Scientist: The target is an ADF-H domain-containing protein from Stramenopiles: MSSGVGVDDEVITQFNDFKLKRAPHDFRYFIYKIEDDSQIVIESTGPSSESYQDMADKLAQITNDCRYALVDLDLTTKDGRPTSKIVFLSWSPDTARIKSKMLYASSKEAIKRVLMGVGIHLTATDASELSLESIEDGVAKFL

The starting binder is an antibody Fv: VH: QITLKESGPTLVKPTQTLTLTCTFSGFSIDTAVIGPSWIRQPPGKALEWLASILFNDKKVYNPSLKSRLTVTKDTSKNQVVLTMTNMDPVDTATYYCARETNEGFDYWGQGTLVTVSS VL: DIQMTQSPSSLSTSVGDRVTITCRASQDVVKYVAWYQQKPGKAPKLLIYDASNLQSGVASRFSGSGSGTDFTFTISSLQPEDVATYFCQQDFSLEDTFGQGTKLEIK

How does it sit, numbering each chain sequentially?

Colleague: The structures and binding changes are all a model's predictions, not observations. The antibody covers target R97, in a loop, and the helix that follows. Light D50 and D91 form salt bridges with R97, while heavy E100, light D91 and light D96 pair with target K99. Heavy F55 and light L94 lie against the helix's hydrophobic side chains.

Scientist: Heavy F55 touches target S3, M102, L103 and S106. With F55→L, does the binder become less sticky?

Colleague: Yes, it is predicted to be less sticky, so F55 stays. The leucine cannot be placed reliably, but a smaller side chain probably covers less of this patch than the ring does.

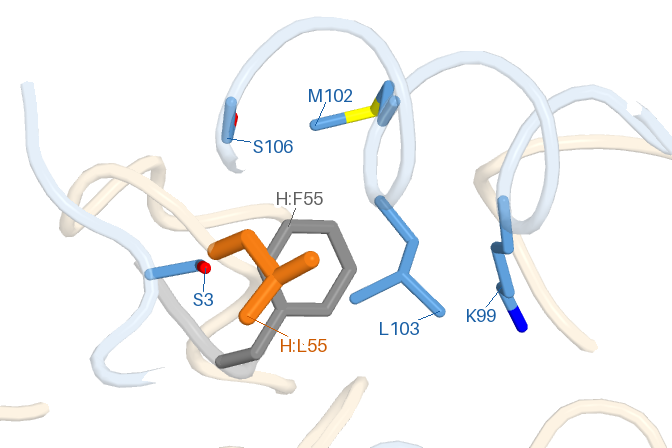
Heavy F55→L beside target S3, M102, L103 and S106, with the old side chain gray, the new one orange and target residues blue. These views use one predicted model apiece and draw its polar contacts as dashes; the text follows the consensus of the predictions, so the two can differ.

Scientist: Heavy I34 rests against target K99. True or false: with I34→T, the binder no longer binds as well as the running best.

Colleague: False; predicted binding is about the same, and I34 stays. Threonine gives up the K99 contact and hydrogen-bonds to target D37, while light D91 gains a backbone hydrogen bond with target R97. The gains and loss may cancel.

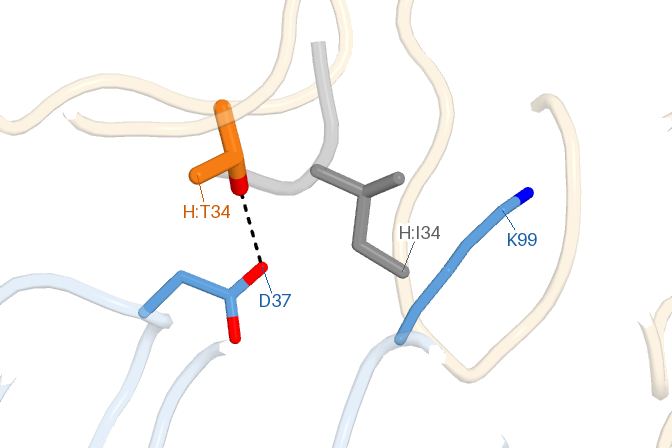
Heavy I34→T with target D37 and K99.

Scientist: Light Y32 contacts target N64, T95, A96 and R97, and hydrogen-bonds to the T95 backbone. Rank Y32→H against the running best: which binds more strongly?

Colleague: The mutant is predicted to be far stronger and becomes the running best. Histidine keeps the hydrogen bond and all the packing except on T95. Light V30, D91 and F92 gain packing against target T95, R97 and A96, respectively, although D91 loses its bridge to target K99. The smaller ring may let its neighbors settle closer to the target loop.

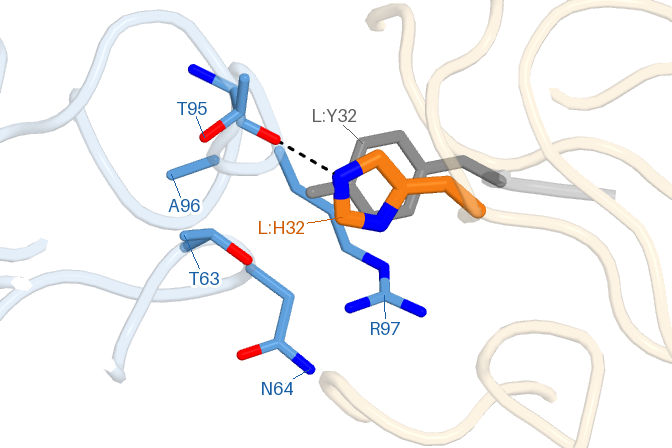
Light Y32→H with target N64, T95, A96 and R97.

Scientist: Light K31 has no lasting target contact, and light S93 only grazes target I98 and K99. Is K31→I together with S93→Y worth pursuing?

Colleague: Yes, predicted binding improves, and both are carried forward. Light I31 meets target N64, Y93 still only grazes the same pair, and light L94 gains a backbone hydrogen bond with target K99. The added packing may help, but neither mutation can take the credit alone.

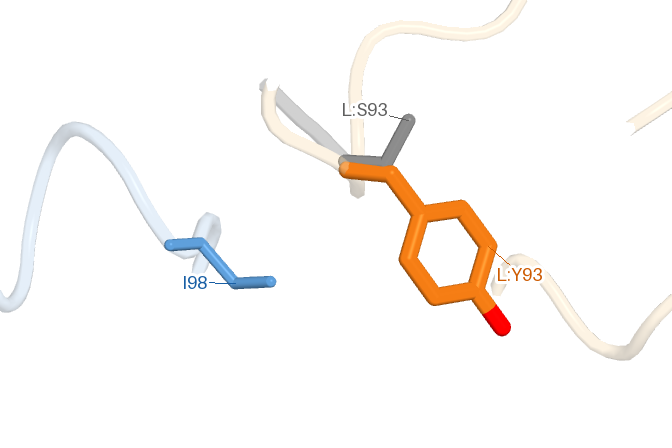
Light S93→Y with target I98.

Scientist: Light H32 now lies against target N64 and R97 and bonds to the T95 backbone. Does reverting it, H32→Y, make the binder less sticky?

Colleague: Yes, modelled binding weakens, so H32 stays. Tyrosine adds packing on T95 and a hydrogen bond to the N64 backbone, but light F92 loses contact with target T95 and light L94 loses its bond to target K99. The larger ring seems to make contacts at its neighbors' expense.

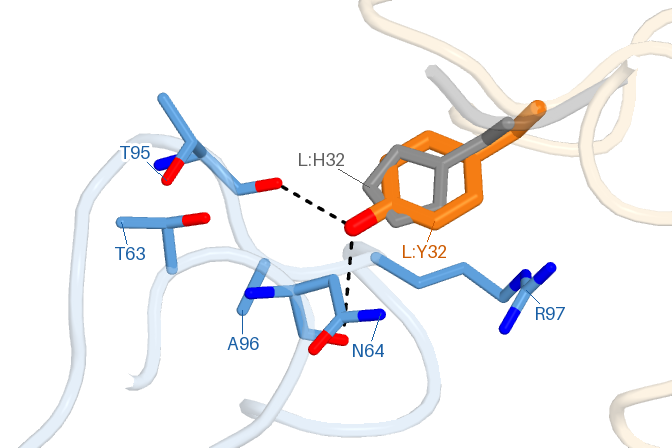
Light H32→Y with target N64, T95 and R97.

Scientist: Light Y93 just brushes target I98 and K99. True or false: Y93→D binds less well than the running best.

Colleague: True, as predicted, so Y93 stays. Aspartate brushes the same residues, so its own contacts don't explain the drop. The effect may be indirect: heavy V33 loses contact with target L103, and light L94 loses its backbone bond with target K99.

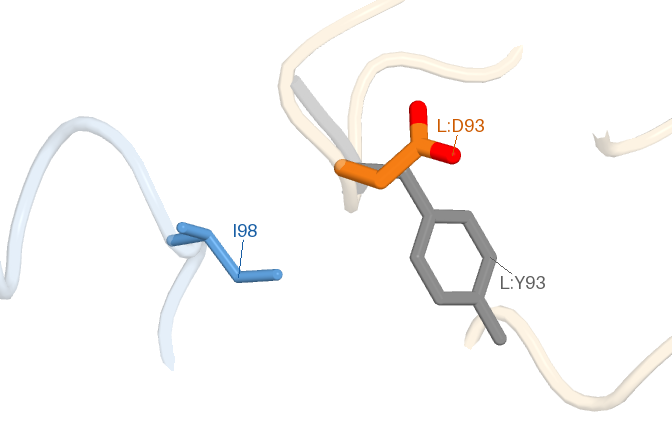
Light Y93→D with target I98.

Scientist: Heavy F55 still covers target S3, M102, L103 and S106. Which binds more strongly, F55→K or the running best?

Colleague: The running best, by prediction. Lysine reaches target S3, V5 and L103 but loses M102 and S106. A flexible, charged chain is probably a poor substitute for a broad ring on this partly hydrophobic surface.

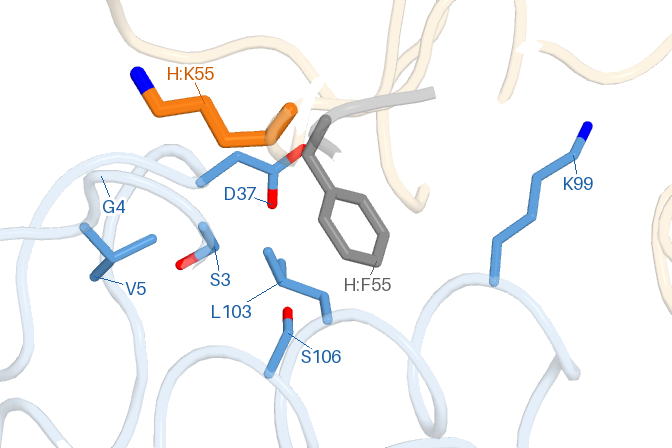
Heavy F55→K with target S3, V5, L103 and S106.

Scientist: Heavy G35 makes no consistent contact with the target. Is G35→W worth pursuing?

Colleague: Yes, it is expected to bind better and becomes the running best. Tryptophan lies against target K99. Heavy A32 gains a backbone hydrogen bond with target S38, and heavy V33 trades target L103 for D36. A large side chain plausibly fills space that glycine leaves empty beside the lysine.

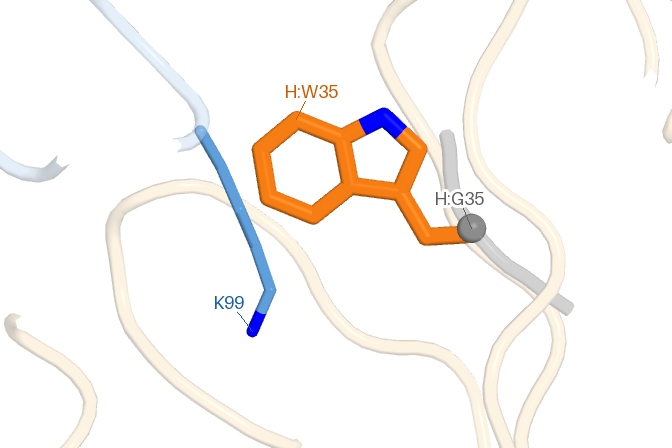
Heavy G35→W with target K99.

Scientist: Light L94 touches target I98 and M102 and has that backbone bond with K99. Is the binder less sticky with L94→I?

Colleague: No, it is about equally sticky in the model, and L94 stays. Isoleucine keeps both hydrophobic contacts, which may be what matters here. The backbone bond goes, as does heavy E100's packing on target K99, at no clear cost.

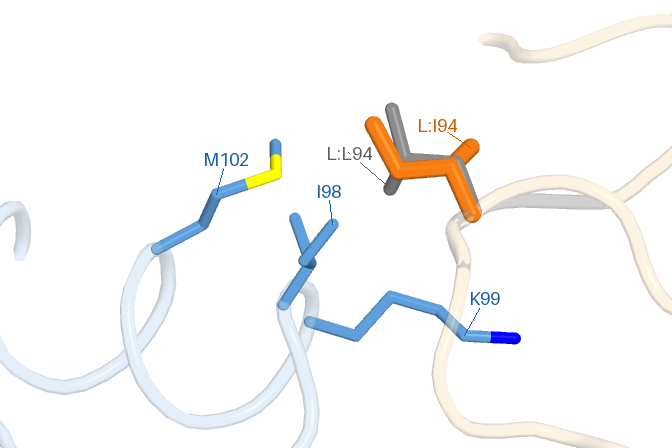
Light L94→I with target I98, K99 and M102.

Scientist: Light D91 presses against target R97 and forms a salt bridge with it. True or false: D91→L weakens binding.

Colleague: False; computed binding is about level, and D91 stays. Leucine keeps the packing and makes a backbone hydrogen bond with R97. Both light D91's and light D50's bridges to that arginine disappear, but heavy E100 forms one and heavy T101 adds a backbone bond. These new partners apparently compensate.

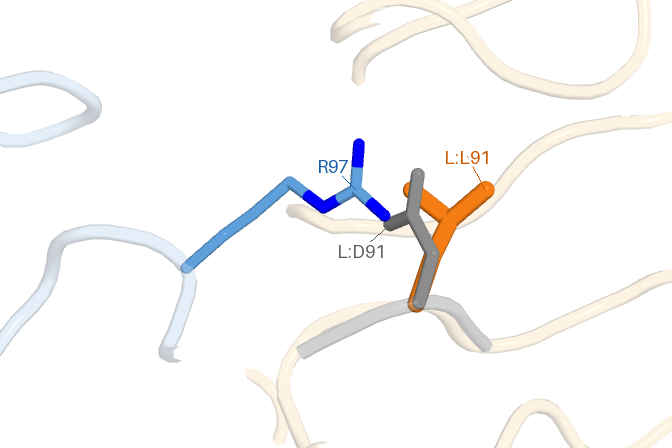
Light D91→L with target R97.

Scientist: Light D96 forms a salt bridge with target K99. How does D96→E rank against the running best?

Colleague: They look equivalent in predicted binding, so D96 stays. Glutamate keeps the bridge, while light L94 gains packing on K99 and heavy E100 loses it. The flexible lysine can probably accommodate either length of acid.

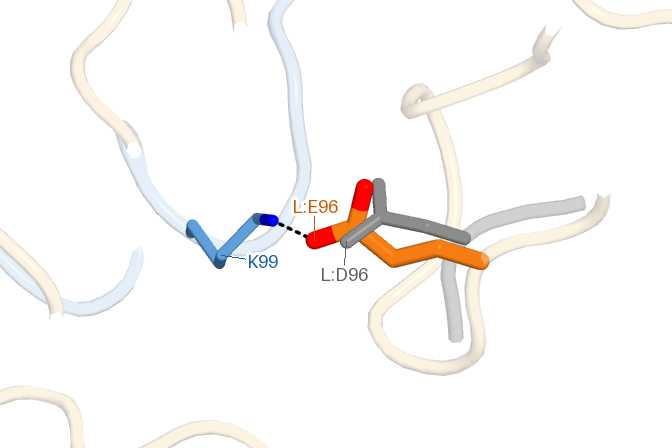
Light D96→E with target K99.

Scientist: Heavy E100 lies against target K99 and pairs with its charge, and light I31 touches target N64. Is heavy E100→R with light I31→T worth pursuing?

Colleague: No, it is predicted to bind worse, and neither is kept. Arginine puts a positive charge near target R97 and K99, and threonine holds no stable contact. Repulsion in place of a salt bridge is a likely cause, though the lost N64 packing may contribute.

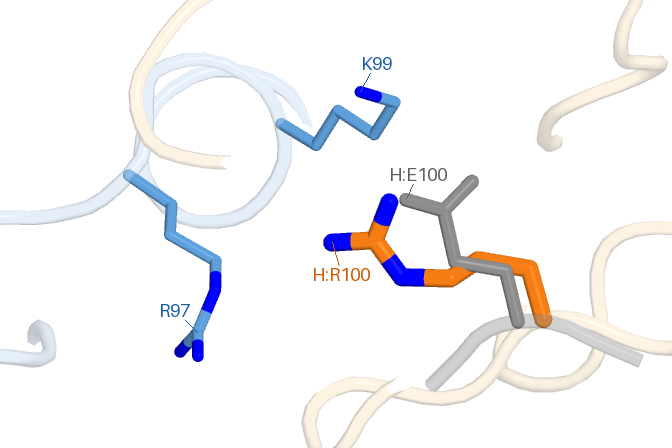
Heavy E100→R with target R97 and K99.

Scientist: Heavy V33 rests on target D36 and S38, and heavy F55 on target S3, M102, L103 and S106. With V33→D and F55→Y together, is the binder less sticky?

Colleague: Yes, by prediction, so both are left behind. Tyrosine keeps the ring's contacts and adds a hydrogen bond to the M102 backbone, while aspartate sits near the negative charge of target D36. That repulsion is the likelier culprit, but the pair doesn't separate the two effects.

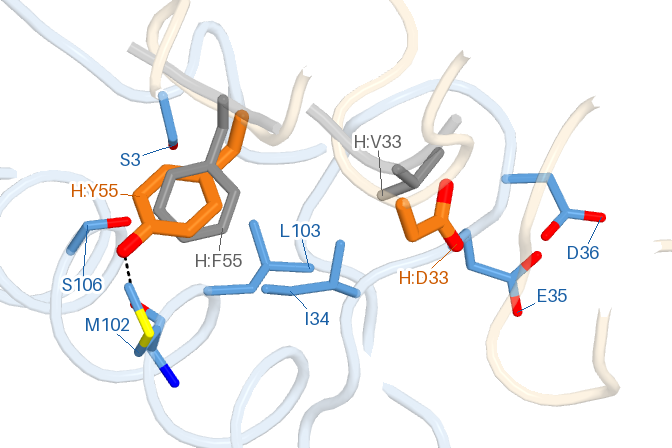
Heavy V33→D and F55→Y with target S3, D36, M102, L103 and S106.

Scientist: Now pair heavy V33→D with light H32→Y. The valine touches target D36 and S38, and the histidine meets target N64, R97 and the T95 backbone. True or false: this mutant binds less well.

Colleague: True; it is predicted to bind far less well, and the running best stands. Aspartate again faces target D36. Tyrosine keeps the T95 bond, but light D50 loses a hydrogen bond to target N64. H32→Y alone is unfavorable in an earlier design, so repulsion may be compounding a poorer loop fit.

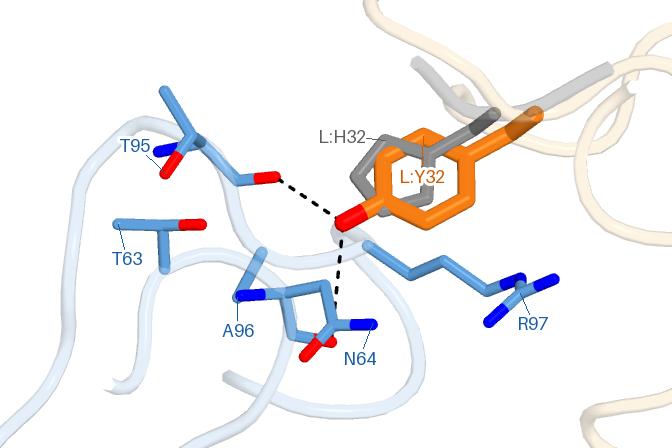
Light H32→Y with target N64, T95, A96 and R97.

Scientist: Heavy W35 lies against target K99. Rank W35→R against the running best.

Colleague: Neither is clearly stronger in the prediction, so W35 stays. Arginine still contacts K99 despite their like charges. Heavy T31 gains a hydrogen bond to target S38, while heavy V33, L54 and E100 lose some packing. Filling the space may matter more here than having an aromatic ring.

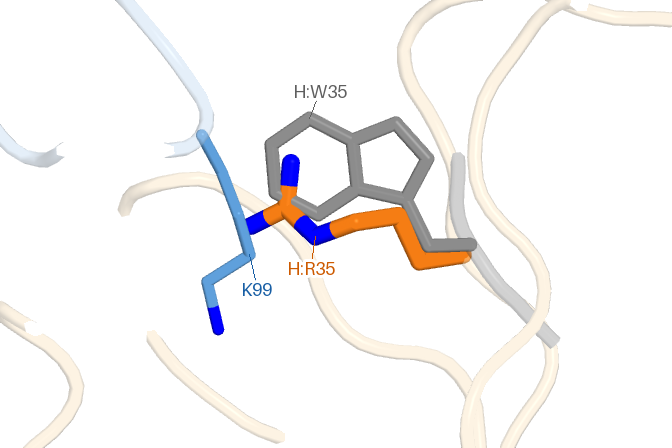
Heavy W35→R with target K99.

Scientist: Which design comes out best overall?

Colleague: The one carrying heavy G35→W and light K31→I, Y32→H and S93→Y: VH: QITLKESGPTLVKPTQTLTLTCTFSGFSIDTAVIWPSWIRQPPGKALEWLASILFNDKKVYNPSLKSRLTVTKDTSKNQVVLTMTNMDPVDTATYYCARETNEGFDYWGQGTLVTVSS VL: DIQMTQSPSSLSTSVGDRVTITCRASQDVVIHVAWYQQKPGKAPKLLIYDASNLQSGVASRFSGSGSGTDFTFTISSLQPEDVATYFCQQDFYLEDTFGQGTKLEIK

It is predicted to bind far better than the start, and its interface is modelled with confidence.

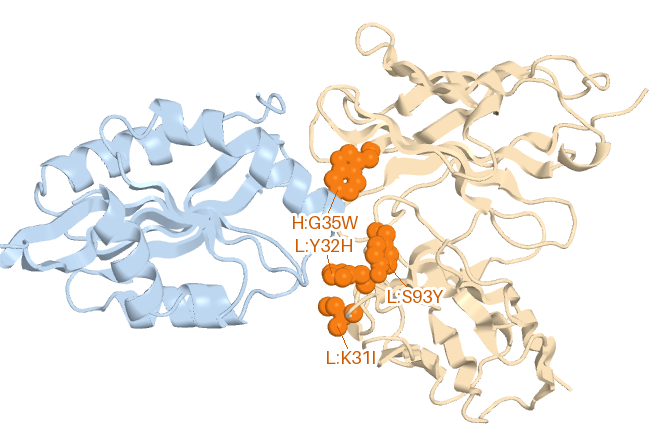
The final complex, with the target pale blue, the binder pale orange and the side chains that differ from the start as orange spheres.

Scientist: What does this target want from a binder?

Colleague: The predictions favor acidic partners around target R97 and K99, supplied by heavy E100 and light D50, D91 and D96. There is some slack: light 96 accepts either acid, and light 91 tolerates leucine, apparently because other partners step in.

They also favor phenylalanine at heavy 55 over target M102 and L103, a branched hydrophobic residue at light 94 against target I98 and M102, and a large side chain at heavy 35 beside target K99. At light 32, the compact histidine suits the target loop around T95. Light I31 and Y93 help as a pair.

They disfavor leucine or lysine at heavy 55, tyrosine at light 32 and aspartate at light 93. Judging only from paired mutations, they also argue against bringing like charges together, whether an acid at heavy 33 beside target D36 or a base at heavy 100 beside target R97 and K99.